Designing a minibinder against thymidine kinase

The target is thymidine kinase from Bacillota.

Target sequence: MIEFVYGAKGSGKTKRMIDMANGEIENAKGQVLFINDRDKYRVTVDTQIRFINSDEFAIKGEAELYGFICGVIGGNYDIDTIYIDNVLRILDADGPQDIEGLLKRLDTIQKKQEIKFVLSLSCEETDIPECVKKFL

Starting binder sequence: KYYIEGKAVRIQYGDDEYVGAPYYEDPDDPDNILFDVFNLNDDDGNPVDPGVDVAYLEAVALAELRQ

This is the structural model for those sequences.
Amino acid sequence: MIEFVYGAKGSGKTKRMIDMANGEIENAKGQVLFINDRDKYRVTVDTQIRFINSDEFAIKGEAELYGFICGVIGGNYDIDTIYIDNVLRILDADGPQDIEGLLKRLDTIQKKQEIKFVLSLSCEETDIPECVKKFL
Amino acid sequence: KYYIEGKAVRIQYGDDEYVGAPYYEDPDDPDNILFDVFNLNDDDGNPVDPGVDVAYLEAVALAELRQ
Repeated sequence: MIEFVYGAKGSGKTKRMIDMANGEIENAKGQVLFINDRDKYRVTVDTQIRFINSDEFAIKGEAELYGFICGVIGGNYDIDTIYIDNVLRILDADGPQDIEGLLKRLDTIQKKQEIKFVLSLSCEETDIPECVKKFL
Repeated sequence: KYYIEGKAVRIQYGDDEYVGAPYYEDPDDPDNILFDVFNLNDDDGNPVDPGVDVAYLEAVALAELRQ
């Protein structure tokens, strides 16, 4: 499953992502991971959640982010959910449509494995690209 | 900075929710707890707006932490 949390910049998407992850950890059957590019948010997630600061590894762009996610999955077959916050900023995207390549790759993973992805997307509802709409 | 994980204090302040993130400047002085304060609704990690009473938020966070 691929889920989205969308909204304008500064609309509280990170807060919503954090609240979702903290609420899920009580019922998770495997590891919950939270990827963000700002280390300060580490203090806001439950200590049972594996917080990963993508900027600490200099991860930028689709290929590096996807390769990182694959490496995490390959090392931990007991993953329940991966939260990816600020995904467009990590991708260094020009706009929300640039998420399409990552989505195709993550879609392939979620069809073969029981892993849920939750992505935050900085865009208005009217600007949601077609590649995202098929998961809503 | 040596953040104290699992001890962040969340505080409603106006229309937004803030985080008081406790840390030690010196881990050998555990009675001297300091706070980073940030707006959880910001999404981008910007500095807190100048009109926000950070000293108040720090006092609230400290009181909550000591409970």

All structures and binding changes here are computational predictions, not measurements.

Variant 1. How would you rate the binder edit E17->S for predicted binding: helps, hurts, or neutral?

Result: Hurts, badly. In the starting design, our first baseline, E17 on the binder's second strand rests against target K15 and forms a salt bridge with it. Serine is short and uncharged, and the variant has no reliable bound structure, which suggests that the charge pair matters.

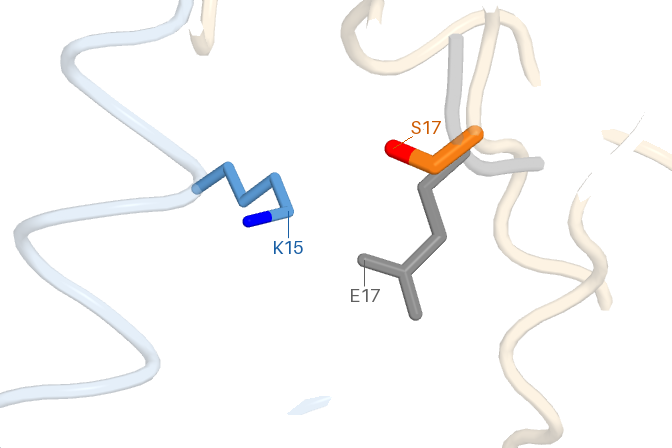
E17->S beside target K15, overlaid on the baseline pose, with the old side chain gray, the new one orange and the target blue. Only one of the repeated predictions is pictured each time, with dashes for its possible hydrogen bonds; the text goes by what most predictions agree on, which may be fewer bonds.

Variant 2. Is V19->A expected to help or hurt?

Result: Hurts, by a wide margin. Binder V19, also on the second strand, sits against target T44. With alanine, the binder cannot be placed with confidence, perhaps because a lone methyl group falls short of the threonine.

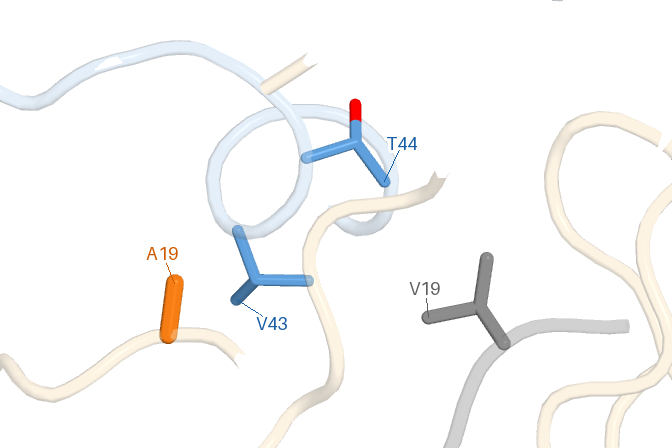
V19->A overlaid on the baseline pose, with target V43 and T44.

Variant 3. Is D44->E harmful or helpful to modelled binding?

Result: Very harmful, apparently. Binder loop residue D44 forms salt bridges with target K9 and R89, and its backbone hydrogen-bonds to target R38. Glutamate keeps the charge but adds a carbon, and no dependable complex emerges. Reach seems to matter here.

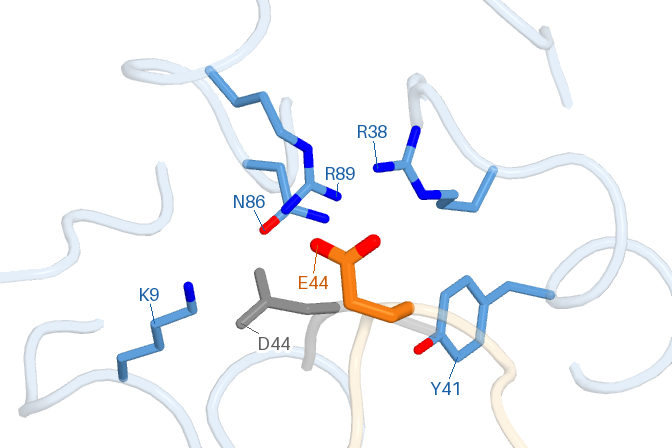
D44->E overlaid on the baseline pose, among target K9, R38, Y41, N86 and R89.

Variant 4. Is the G20->L variant predicted to bind the target more strongly?

Result: No, it is predicted to bind far more weakly. Binder G20, on the second strand, has no consistent contact with the target, so contacts do not explain why the variant's placement becomes uncertain. Leucine might disturb the binder's own fold.

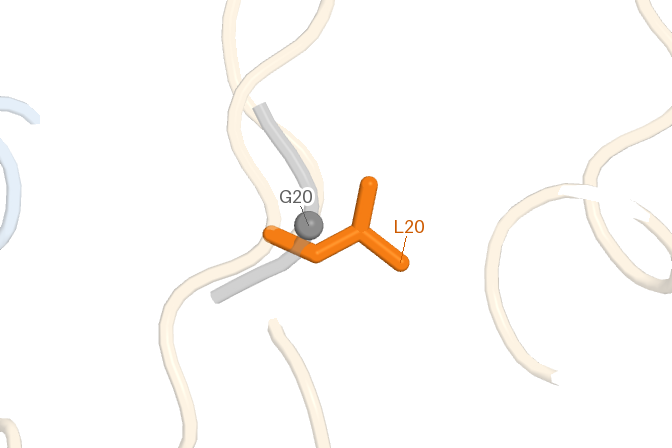
G20->L overlaid on the baseline pose, with no target residue near enough to draw.

Variant 5. Does R10->E help, hurt, or leave predicted binding unchanged?

Result: Hurts, severely. On the binder's first strand, R10 forms a salt bridge with target D19 but also lies near the positive target K15. Glutamate gives no trustworthy binding arrangement. Any relief near K15 is probably outweighed by turning the attraction to D19 into repulsion.

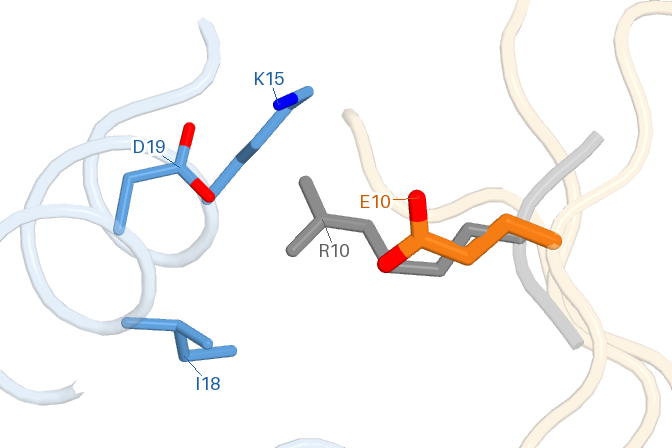
R10->E with target K15, I18 and D19.

Variant 6. Does N41->D help or hurt in the prediction?

Result: Hurts. Binder loop residue N41 shares a backbone-to-backbone hydrogen bond with target G12. Aspartate trades this for a salt bridge with target K15, and binder G45 loses its backbone hydrogen bond to target K40. The new attraction may pull the loop out of position.

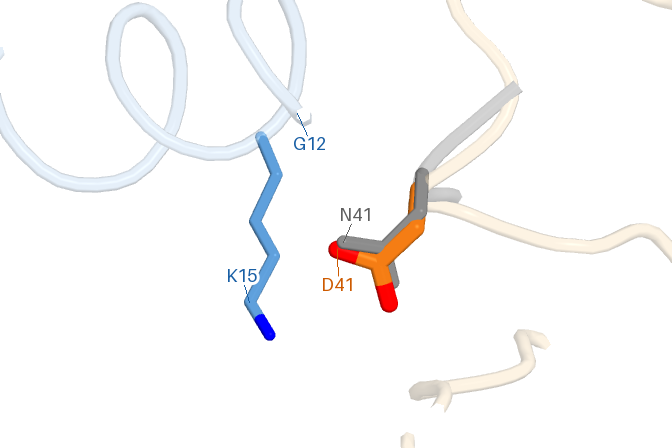
N41->D with target G12 and K15.

Variant 7. Is G45->A computed to be harmful or helpful?

Result: Helpful, apparently. In the binder loop, the G45 backbone hydrogen-bonds to target K40 and Y41. Alanine keeps only the bond to Y41 but now nestles against both residues. Elsewhere, binder Y3 gains contact with target D39, K40 and R42, while binder F38 leaves target T44. The added methyl plausibly fills a small gap. G45->A joins the baseline.

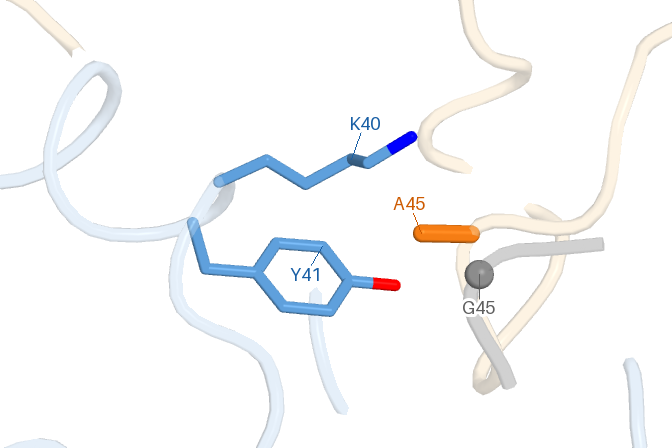
G45->A with target K40 and Y41.

Variant 8. Is the V19->I variant predicted to bind more strongly than this baseline?

Result: No, its predicted binding is weaker. Isoleucine touches target T44 as valine does. Binder D44 gains a salt bridge with target R38, but binder A45 no longer rests on target Y41. The extra bulk may shift how the binder sits. Since alanine also fares worse, valine looks the best-fitting size tried.

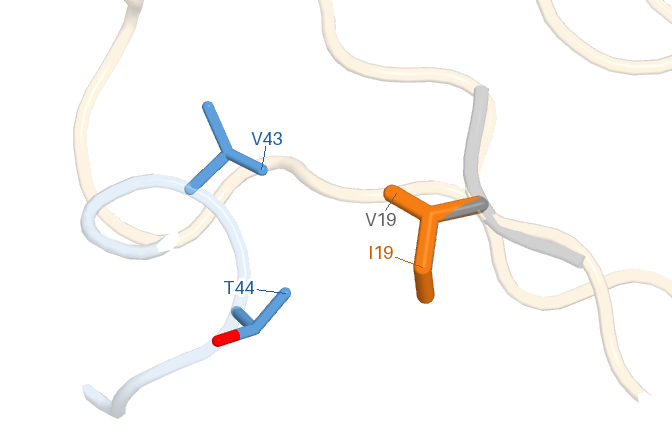
V19->I with target V43 and T44.

Variant 9. How does A21->L rate in the prediction: helps, hurts, or neutral?

Result: Hurts, greatly. Binder A21, on the second strand, lies against target V43. Leucine is a natural hydrophobic partner for valine, yet the variant finds no convincing fit. There is probably too little room for it.

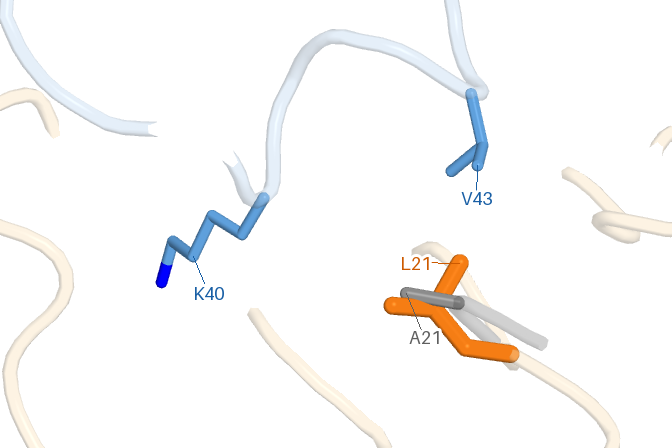
A21->L with target K40 and V43.

Variant 10. Does N41->L help or hurt modelled binding?

Result: Hurts, heavily. Although binder N41 meets target G12 through its backbone, swapping the side chain for leucine leaves the whole complex uncertain. Asparagine's polar amide may support the loop's shape in a way that a hydrocarbon cannot.

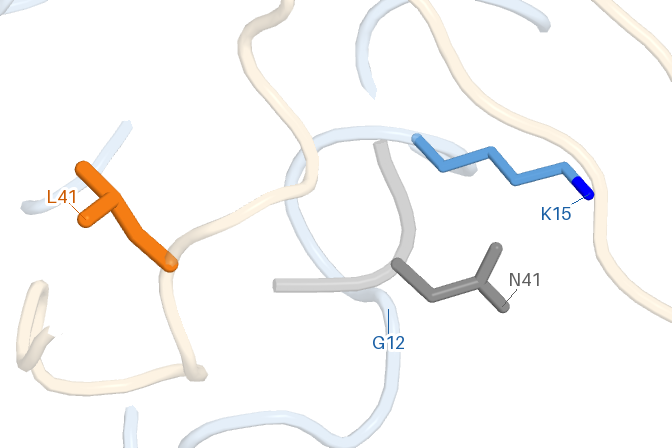
N41->L overlaid on the baseline pose, with target G12 and K15.

Variant 11. Is Y3->D predicted to be harmful or helpful?

Result: Very harmful, apparently. From a binder loop, Y3 spreads across target D39, K40, R42 and V43, whereas aspartate only grazes V43. Target R42 also loses its packing and salt bridge with binder E5 and its backbone hydrogen bond with binder G6. The broad ring likely helps seat this whole loop.

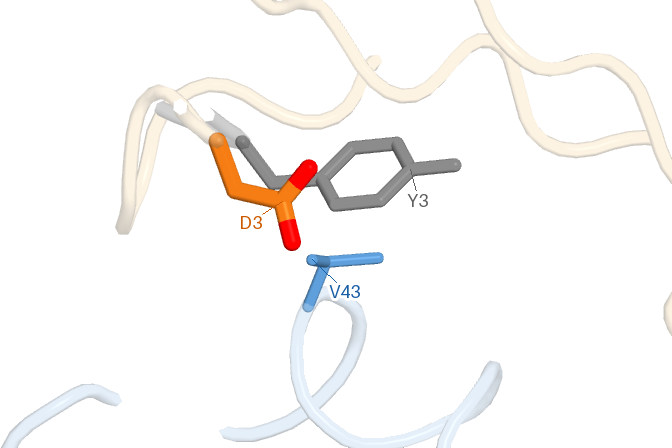
Y3->D near target V43, with the baseline binder overlaid on the variant's pose.

Variant 12. Should we expect the N41->T variant to bind more strongly?

Result: No, it is expected to bind much more weakly. Threonine preserves the backbone hydrogen bond with target G12, and binder D44 adds a salt bridge to target R38 and a backbone hydrogen bond to target Y41. However, binder Y3 comes away from target D39, K40 and R42. All three replacements fall behind asparagine, consistent with a loop whose shape depends on this side chain.

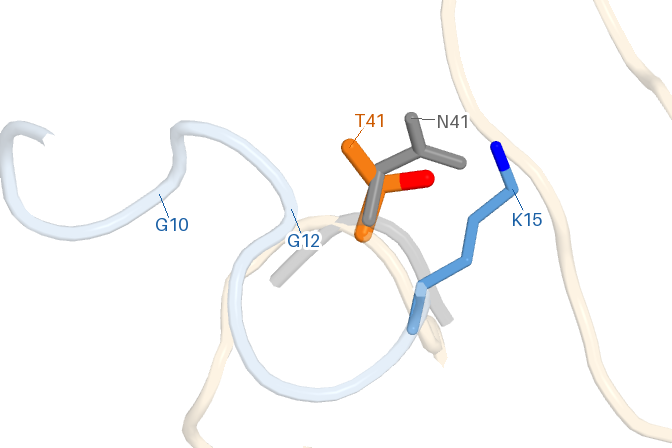
N41->T with target G10, G12 and K15.

Variant 13. What is your rating of F38->Y for computed binding: helps, hurts, or neutral?

Result: Hurts, badly. Binder F38, on the third strand, presses against target K40 and Y41. Tyrosine keeps both contacts and adds a hydrogen bond to the K40 backbone. Yet binder Y3 loses target D39 and R42, and binder G6 loses its backbone bond with R42. Accommodating the hydroxyl may cost more than the new bond returns.

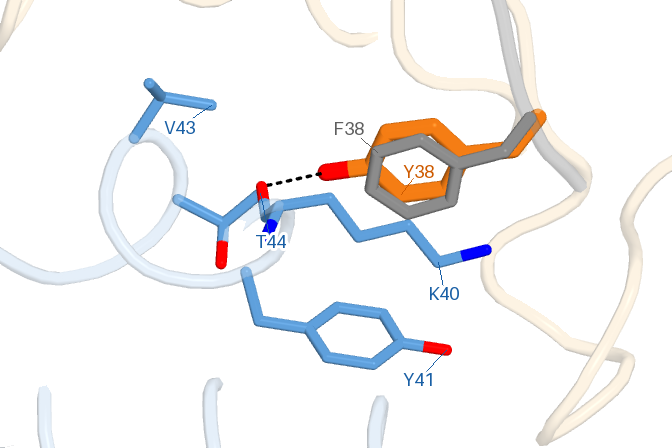
F38->Y with target K40, Y41, V43 and T44.

Variant 14. Is F38->Q predicted to help or hurt?

Result: Hurts, severely. A flexible polar chain replaces the ring that covers target K40 and Y41, and no reliable bound structure results. Together with the tyrosine variant, this suggests that the spot prefers a nonpolar ring.

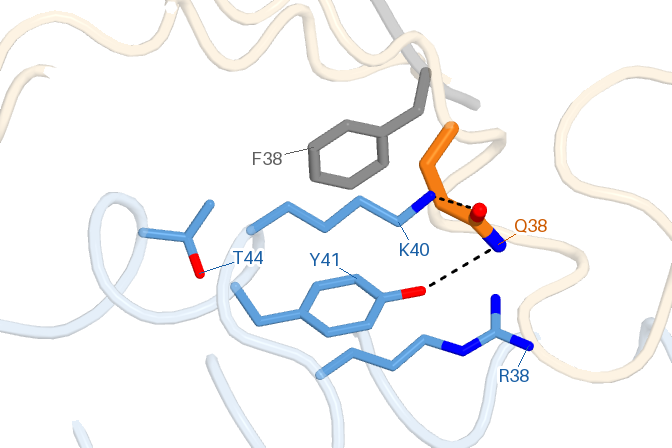
F38->Q with target R38, K40, Y41 and T44.

Variant 15. Is P22->Q harmful or helpful in the prediction?

Result: Harmful, apparently. Binder P22, on the second strand, leans on target V43, while glutamine makes no lasting target contact. Binder D43 gains a hydrogen bond to target T14, but binder Y3 parts from target D39 and R42, and binder E5 loses its packing against R42. Proline's compact, rigid ring may steady this side of the interface.

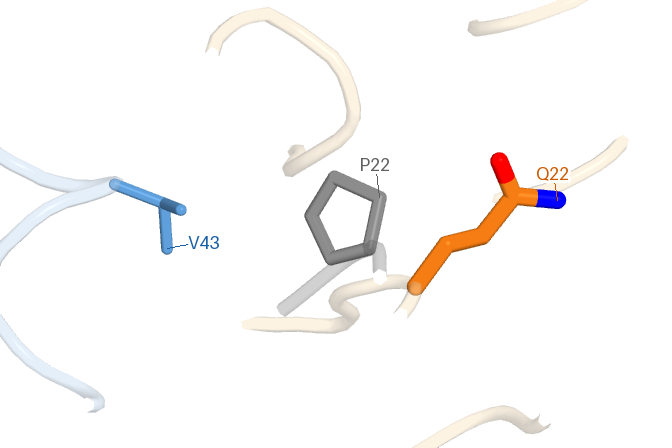
P22->Q with target V43.

Variant 16. Is the A8->G variant predicted to bind the target more strongly?

Result: Yes, its predicted binding is stronger. Binder loop residue A8 touches target V43 and T44 and shares a backbone hydrogen bond with V43. Glycine keeps only that bond, and binder G6 loses its own backbone bond to V43. These losses do not explain the gain, though glycine may allow a less strained backbone. A8->G joins G45->A in the baseline.

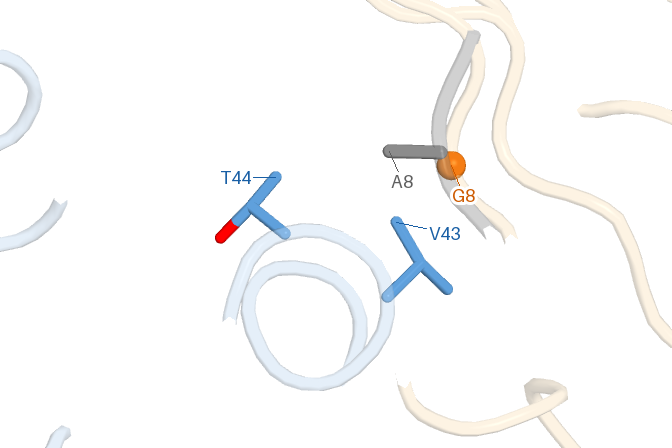
A8->G with target V43 and T44.

Variant 17. Does E17->R help, hurt, or make no difference to modelled binding?

Result: Hurts, greatly. The salt bridge from binder E17 to target K15 disappears, and arginine only brushes that lysine. Binder D43 also loses its hydrogen bonds to the backbone of target S11 and G12, along with its packing on G12. As with serine, losing the negative charge is the likely cause, here compounded by repulsion.

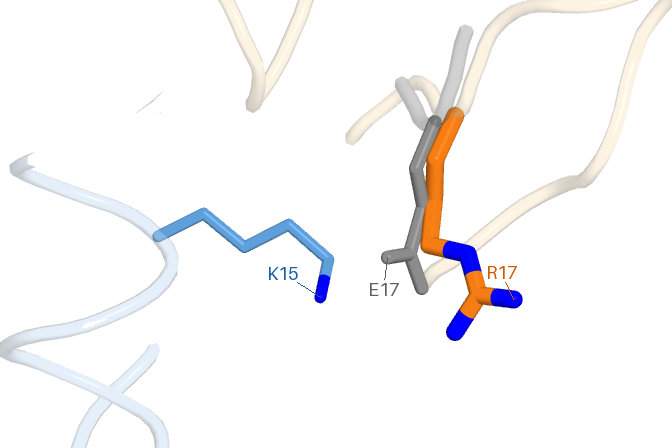
E17->R with target K15.

The best design overall carries G45->A and A8->G. It is predicted to bind far better than the starting design, and its interface is modelled with confidence.

Final binder sequence: KYYIEGKGVRIQYGDDEYVGAPYYEDPDDPDNILFDVFNLNDDDANPVDPGVDVAYLEAVALAELRQ

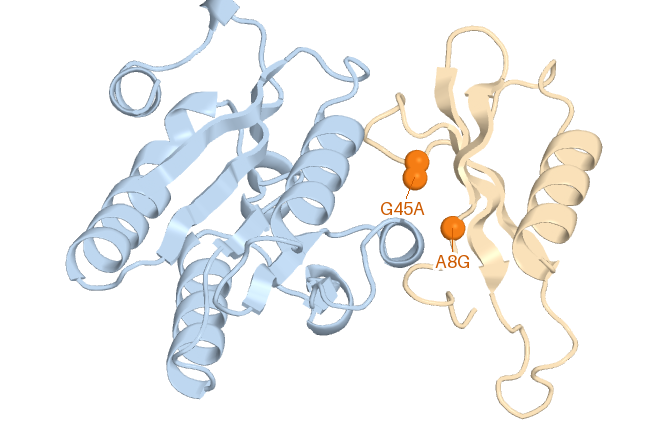
The final complex, with the target pale blue, the binder pale orange and the edits A8->G and G45->A marked by orange spheres.

So what does this target want from a binder? The predictions favor well-placed charges: binder E17 facing target K15, binder R10 facing target D19, and the short acid of binder D44 reaching target K9 and R89. Binder D43 hydrogen-bonds to the target backbone from G10 to T14 and pairs with target K13, so it looks central, although no variant tests it.

They also favor closely sized packing along target D39 to T44. On the binder, that means aromatic rings at Y3 and F38, valine at 19, compact A21 and P22, and a methyl group at 45. In the binder's loops they prefer glycine at 8 and asparagine at 41, possibly for backbone shape.

They argue against removing or reversing the binder's paired charges, lengthening D44, adding bulk at positions 19 to 21, shrinking V19, and making F38 more polar. A new hydrogen bond or salt bridge is not enough by itself, since several variants gain one, lose contacts elsewhere, and are predicted to bind more weakly.